Designing a minibinder against the bacterial toxin RelE

This site on the addiction module toxin RelE poses a mixed chemical problem. Hydrophobic side chains from a helix and a neighbouring strand lie among arginines, lysines and a few acidic residues, so a binder must cover nonpolar surface while accommodating the charges around it.

Target sequence: MNRNISISKSADRFLSRVPRKHAAQIAKKIVALLEDPRPEDSISMKGSVFFRVDSGEYRIVYRFDNSTVFVSVIGKRNDGDVYRKAKRVE

Starting binder, 70 residues: QAGLSKHENEALVLLQIFIRRPRIERNRARPGSAEYKDAARRFRIFQRLLARVRRDGPDAAFFAELEAAQ

Predicted structure:
Amino acid sequence: MNRNISISKSADRFLSRVPRKHAAQIAKKIVALLEDPRPEDSISMKGSVFFRVDSGEYRIVYRFDNSTVFVSVIGKRNDGDVYRKAKRVE
Amino acid sequence: QAGLSKHENEALVLLQIFIRRPRIERNRARPGSAEYKDAARRFRIFQRLLARVRRDGPDAAFFAELEAAQ
Repeated sequence: MNRNISISKSADRFLSRVPRKHAAQIAKKIVALLEDPRPEDSISMKGSVFFRVDSGEYRIVYRFDNSTVFVSVIGKRNDGDVYRKAKRVE
Repeated sequence: QAGLSKHENEALVLLQIFIRRPRIERNRARPGSAEYKDAARRFRIFQRLLARVRRDGPDAAFFAELEAAQ
């Protein structure tokens, strides 16, 4: 079953600002979530519907249902504020 | 989207993601500038790749062209 992607305005803006090579690496990681939204490296974020995966120095915060993966926030892995930003974006 | 192979769906989603950056860059650039022309060129390349993938699916040349257009 093929899923669609929904990318938040925040994540879209972040992707437009990082080096093009890094944006491509992040995009490939996001695409992998369409086939398997819970890969072995995903982590459930306590108290929320969100999960996270890492692509190099970047962290992707997302949620999903049967039809769609919703990318909420993309940020640097060492940014402690990524989780809080994800909750604000919904 | 139902009925697409996993390979075809992957190509379509990559294109949907990659087309956004040159679209945004074109929209922010002053018409006629070098930045505008470069972004518009890349946007048109991604549009053509998207139409081709939808028509015929991705082939070996598709992924090489995608990388070159970035």

All structures and binding outcomes here are computed predictions, and none comes from an experiment. Each mutant is made from, and compared with, the best design so far, called the parent. Every mutation is in the binder.

Would the L14E mutant outcompete the parent for the target?

Result: No, it is predicted to lose by a wide margin. L14, in the binder's first helix, rests against target A27, K28 and V31, whereas the glutamate mutant finds no reliable binding position. Burying a charge against alanine and valine probably costs more than the nearby lysine can repay.

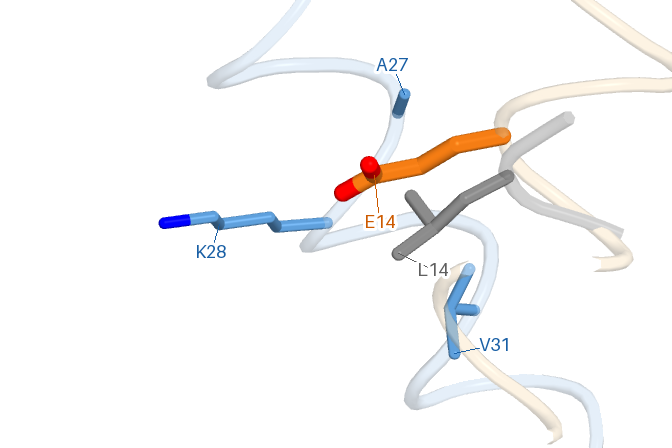
L14E beside target A27, K28 and V31, with the old side chain in gray, the new one in orange and target residues in blue. Throughout, dashed lines are the polar contacts of just the one model drawn; the discussion ignores those that don't recur across predictions.

Does L14F help or hurt?

Result: It hurts predicted binding badly. Phenylalanine keeps the position nonpolar, yet the model cannot place this mutant with confidence either. Leucine's fit against target A27, K28 and V31 seems to depend on size and shape as well as hydrophobicity.

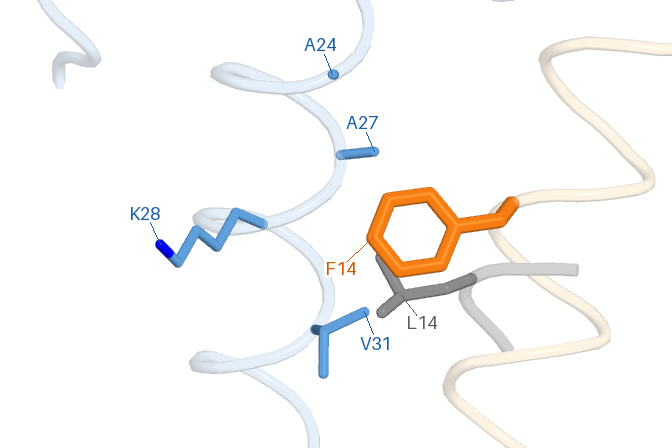
L14F with target A24, A27, K28 and V31.

Is Q16S tolerated without loss of affinity?

Result: No, computed affinity falls sharply. Binder Q16 only grazes target I5, yet with serine there is no dependable bound structure. So light a contact does not explain the loss; serine's weaker preference for helices may contribute.

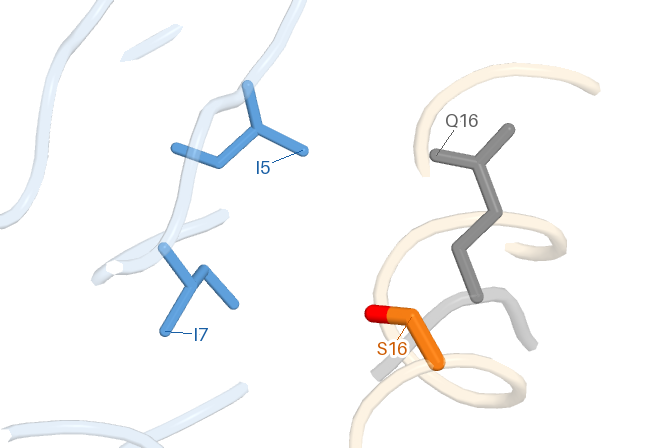
Q16S near target I5 and I7.

Does N9S+P22A weaken the interaction between binder and target?

Result: No, the modelled interaction tightens greatly, and this mutant becomes the parent. Binder N9 lies against target N2 and hydrogen bonds to the backbone of R3; serine bonds to N2 instead. Neither proline nor alanine at 22 keeps steady contact with the target.

Elsewhere, binder I24 settles against target D12 and S16, and binder R28 replaces binder R21 in bonding to the S16 backbone, while binder F18 leaves target A27. Removing a proline may let the first helix sit better, but neither mutation can be credited alone.

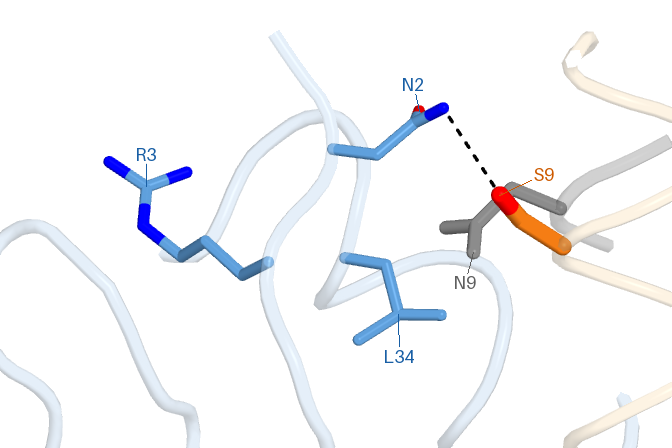
N9S, part of N9S+P22A, with target N2, R3 and L34.

Is R21E an upgrade over the parent for binding?

Result: No, it is a large predicted downgrade. Binder R21 hydrogen bonds to the backbone of target L15 and V18 and lies along S16, R20 and A23. Glutamate might seem a better neighbour for target R20, but the mutant has no convincing bound arrangement. Arginine's ability to donate hydrogen bonds to backbone carbonyls likely outweighs the repulsion.

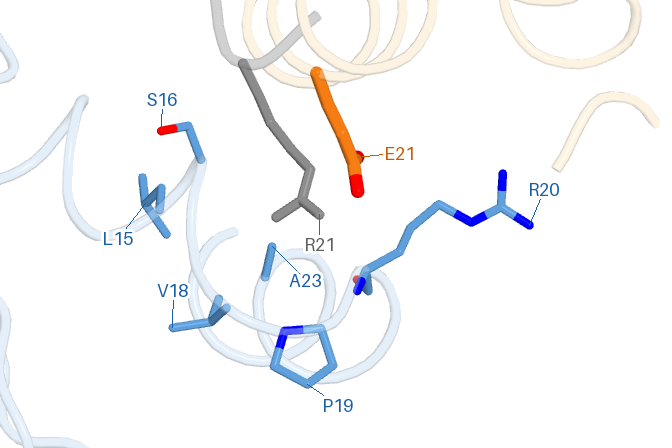
R21E among target L15, S16, V18, P19, R20 and A23.

Would the R20Y mutant outcompete the parent?

Result: No, it is expected to fall far behind. Binder R20 leans on target D12 and forms a salt bridge with it. Tyrosine cannot supply that positive charge, which may be why no trustworthy complex emerges.

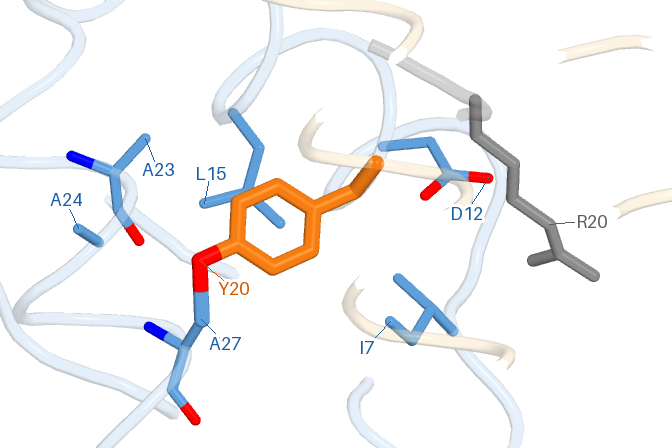
R20Y with target I7, D12, L15, A23, A24 and A27.

Does I24L+Q70L help or hurt?

Result: Neither, by prediction, and the parent stays. Leucine at binder position 24 covers target D12 and S16 as isoleucine does. At the binder's C-terminus, the backbone hydrogen bond from Q70 to target R20 gives way to L70 brushing target R20 and A24. Both mutations may be harmless, or their effects may cancel.

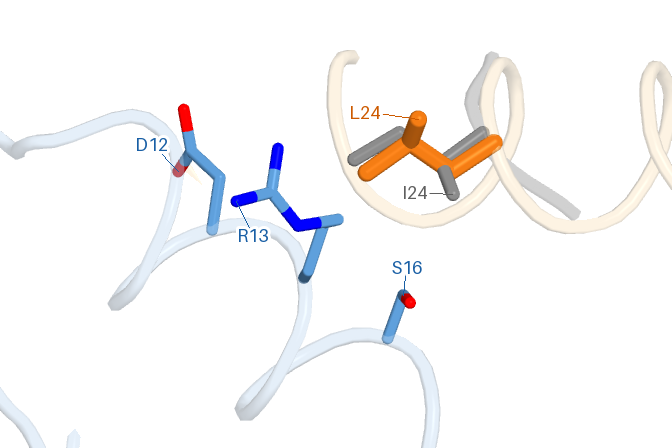
I24L, part of I24L+Q70L, beside target D12, R13 and S16.

Is R42Q tolerated without loss of affinity?

Result: No, much of the predicted affinity is lost. R42, in the binder's second helix, lies against the like-charged target R20. Glutamine keeps the contact and removes the repulsion, but binder L4 and S9 lose their hydrogen bonds to target N2, and binder R20 no longer rests against target D12. The local chemistry does not account for these distant losses.

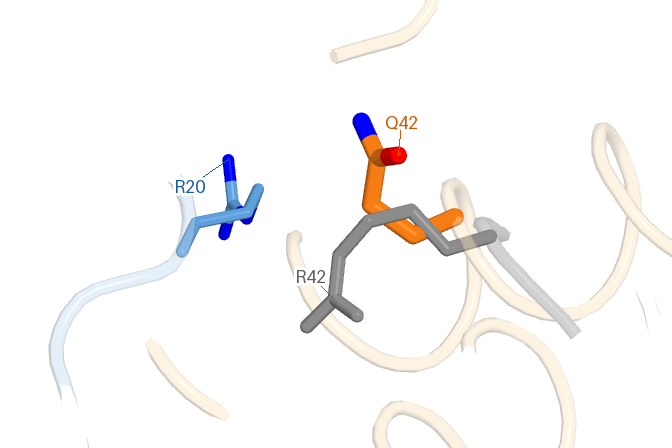
R42Q next to target R20.

Does R42H weaken the interaction?

Result: Yes, the computed interaction weakens, though less than with glutamine. Histidine also lies against target R20. Binder E25 gains a salt bridge to that arginine and binder L14 gains contact with target K28, but the L4 bond to target N2 and the packing of binder R20 on target D12 again disappear. Simply removing the charge at 42 appears insufficient.

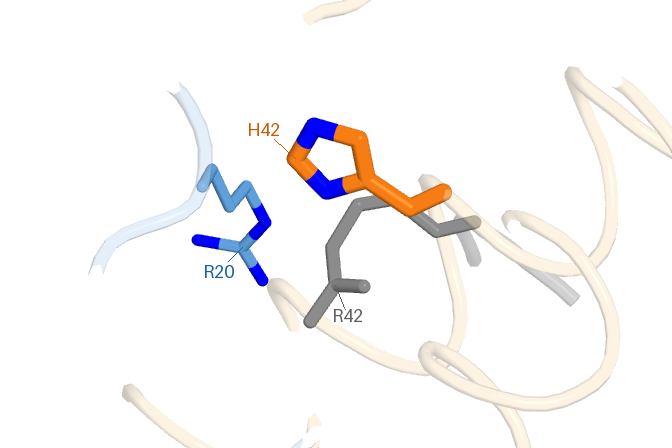
R42H next to target R20.

Is I24Y an upgrade over the parent?

Result: No, it is a steep downgrade in predicted binding. Isoleucine covers target D12 and S16, while tyrosine shifts to S16 and R17, hydrogen bonding to the latter. Binder I17 gains contact with target L15, but binder R28 loses its bonds to target S16, and binder S9 its bond to target N2. The large ring probably disturbs a spot that isoleucine or leucine can fill.

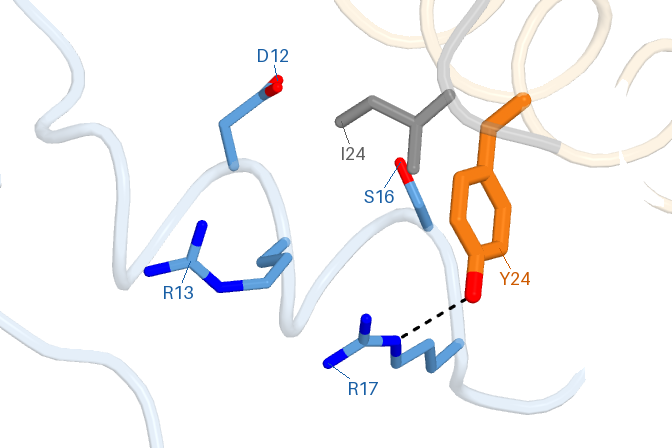
I24Y with target D12, R13, S16 and R17.

Would the Q70M mutant outcompete the parent?

Result: Yes, it plausibly would: predicted binding improves, and it becomes the parent. The terminal backbone bond to target R20 is exchanged for glancing contacts with target R20, A24 and K28, and binder E67 gains a salt bridge to K28. Flexible methionine may help the binder's end settle there. Leucine brought no gain, though it was tried only alongside I24L.

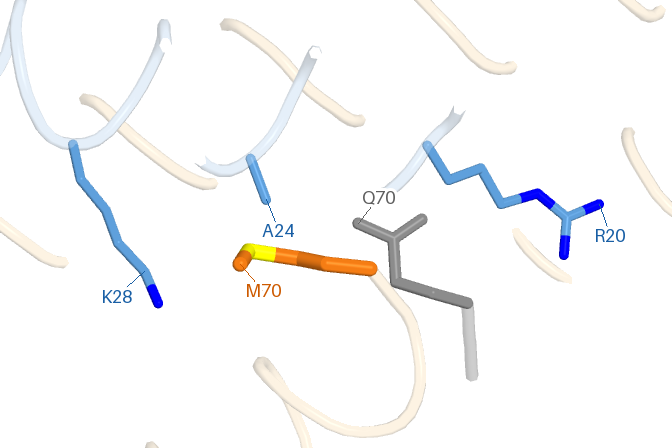
Q70M near target R20, A24 and K28.

Does V13I help or hurt?

Result: It hurts modelled binding severely. Binder V13 nestles among target I5, V31 and L34, and isoleucine touches the same residues. The contacts alone do not explain the drop, but a snug pocket may have no room for the extra carbon.

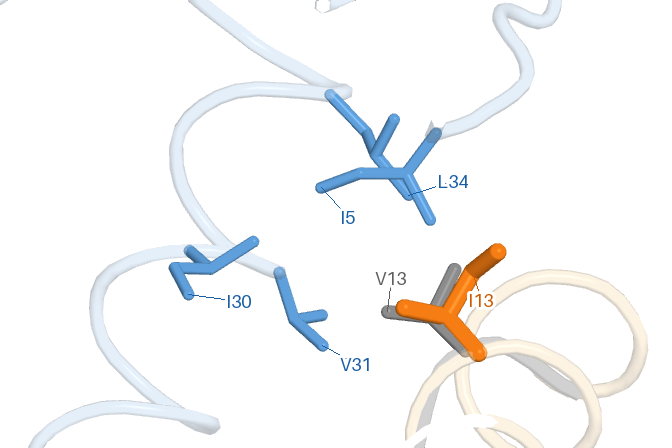
V13I among target I5, I30, V31 and L34.

Is L4T tolerated without loss of affinity?

Result: Yes, predicted affinity is about unchanged, so the parent is kept. Binder L4 hydrogen bonds to target N2 through its backbone, whereas threonine only skims N2; meanwhile binder M70 closes on target A24. This edge of the interface seems to ask little of the side chain.

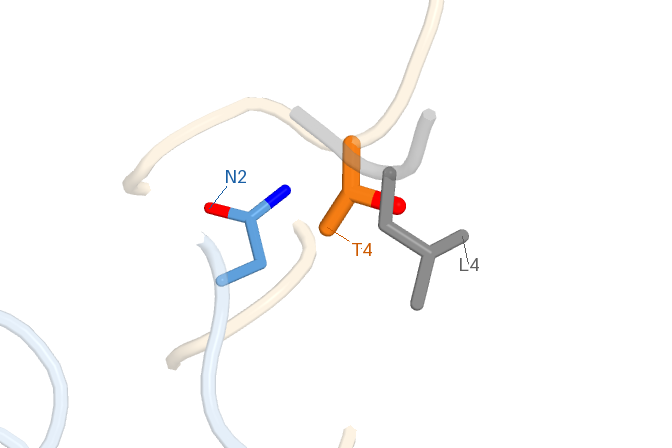
L4T beside target N2.

Does S9H weaken the interaction?

Result: No, the interaction is predicted to tighten, and S9H is carried forward. Serine hydrogen bonds to target N2; histidine lies against N2 and reaches the backbone of target R3, as the original asparagine does. Binder M70 also gains contact with target A24.

Against this, the L4 bond to target N2 and the packing of binder R20 on target D12 are lost, and binder E10 nears the like-charged target E35. The ring's combination of surface contact and hydrogen bonding may tip the balance.

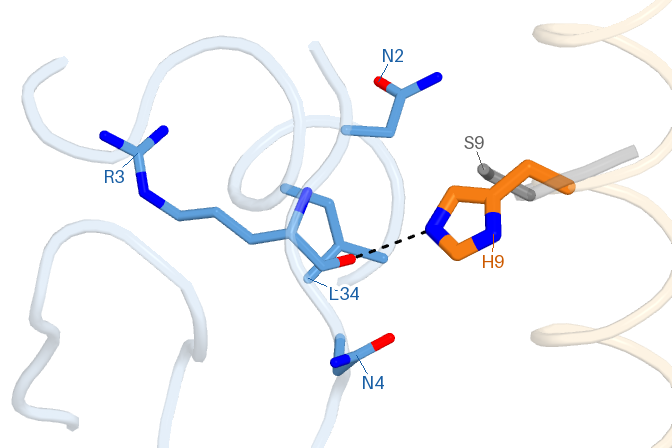
S9H with target N2, R3, N4 and L34.

Is R42D an upgrade over the parent?

Result: Yes, it is a predicted upgrade and becomes the parent. Binder R42 by now makes only faint contact with target R20, whereas aspartate forms a salt bridge with it, and binder E25 comes to rest on target S16. Since glutamine and histidine both fare worse than arginine, albeit in an earlier parent, the benefit probably comes from supplying an opposite charge.

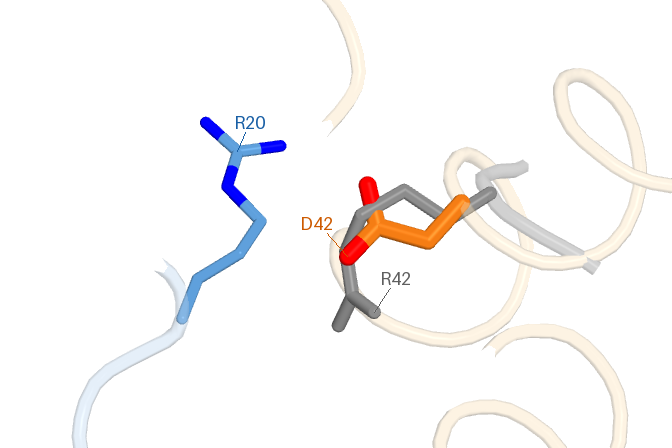
R42D next to target R20.

Would the E25T mutant outcompete the parent?

Result: Plausibly not; the two look evenly matched in the prediction, and the parent stays. Binder E25 lies against target S16, which threonine scarcely reaches, while binder R20 regains its packing on target D12. The glutamate's contact appears dispensable.

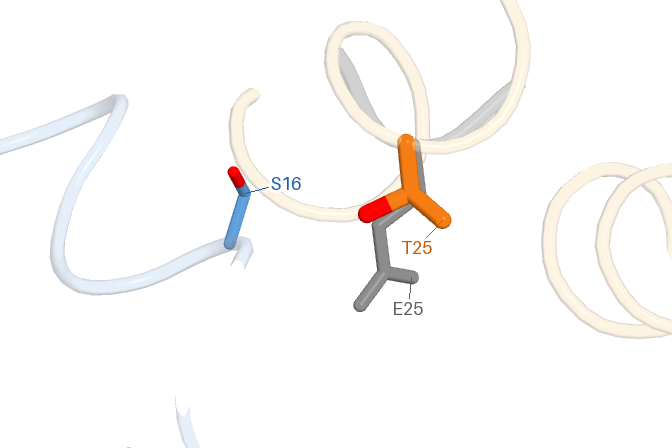
E25T beside target S16.

The best design overall carries N9H+P22A+R42D+Q70M relative to the start. It is predicted to bind far better, with a confidently modelled interface.

Final sequence: QAGLSKHEHEALVLLQIFIRRARIERNRARPGSAEYKDAARDFRIFQRLLARVRRDGPDAAFFAELEAAM

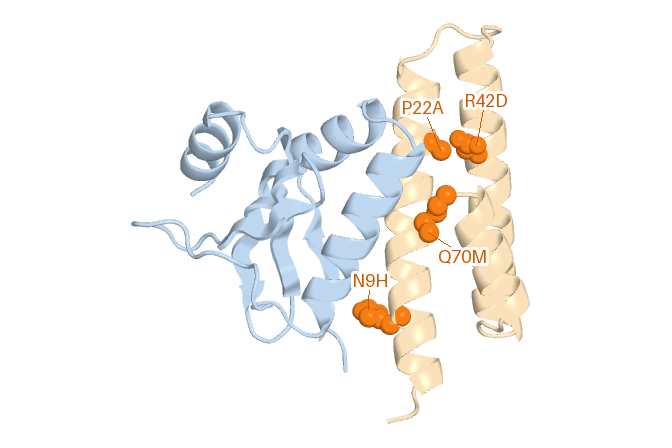
The final complex, with the target in pale blue, the binder in pale orange and side chains that differ from the start as orange spheres.

The predictions favor a closely fitted nonpolar core on the binder's first helix: valine at 13 against target I5, V31 and L34, and leucine at 14 against target A27, K28 and V31. Binder I17 and F18, never varied, extend this patch over target I7, A23, A24 and A27. Position 24 suits a medium aliphatic side chain over target D12 and S16.

Around that core, they favor arginine at 20 for target D12, arginine at 21 for the backbone of target L15 and V18, histidine at 9 for target N2 and R3, and aspartate at 42 for target R20. Methionine at 70 accompanies a salt bridge from binder E67 to target K28. Alanine at 22 is supported only as part of a double mutation, and positions 4 and 25 accept threonine.

They argue against added bulk at 13 or 14, tyrosine at 24, acid at 14 or 21, loss of the arginine at 20, serine at 16, and glutamine or histidine at 42.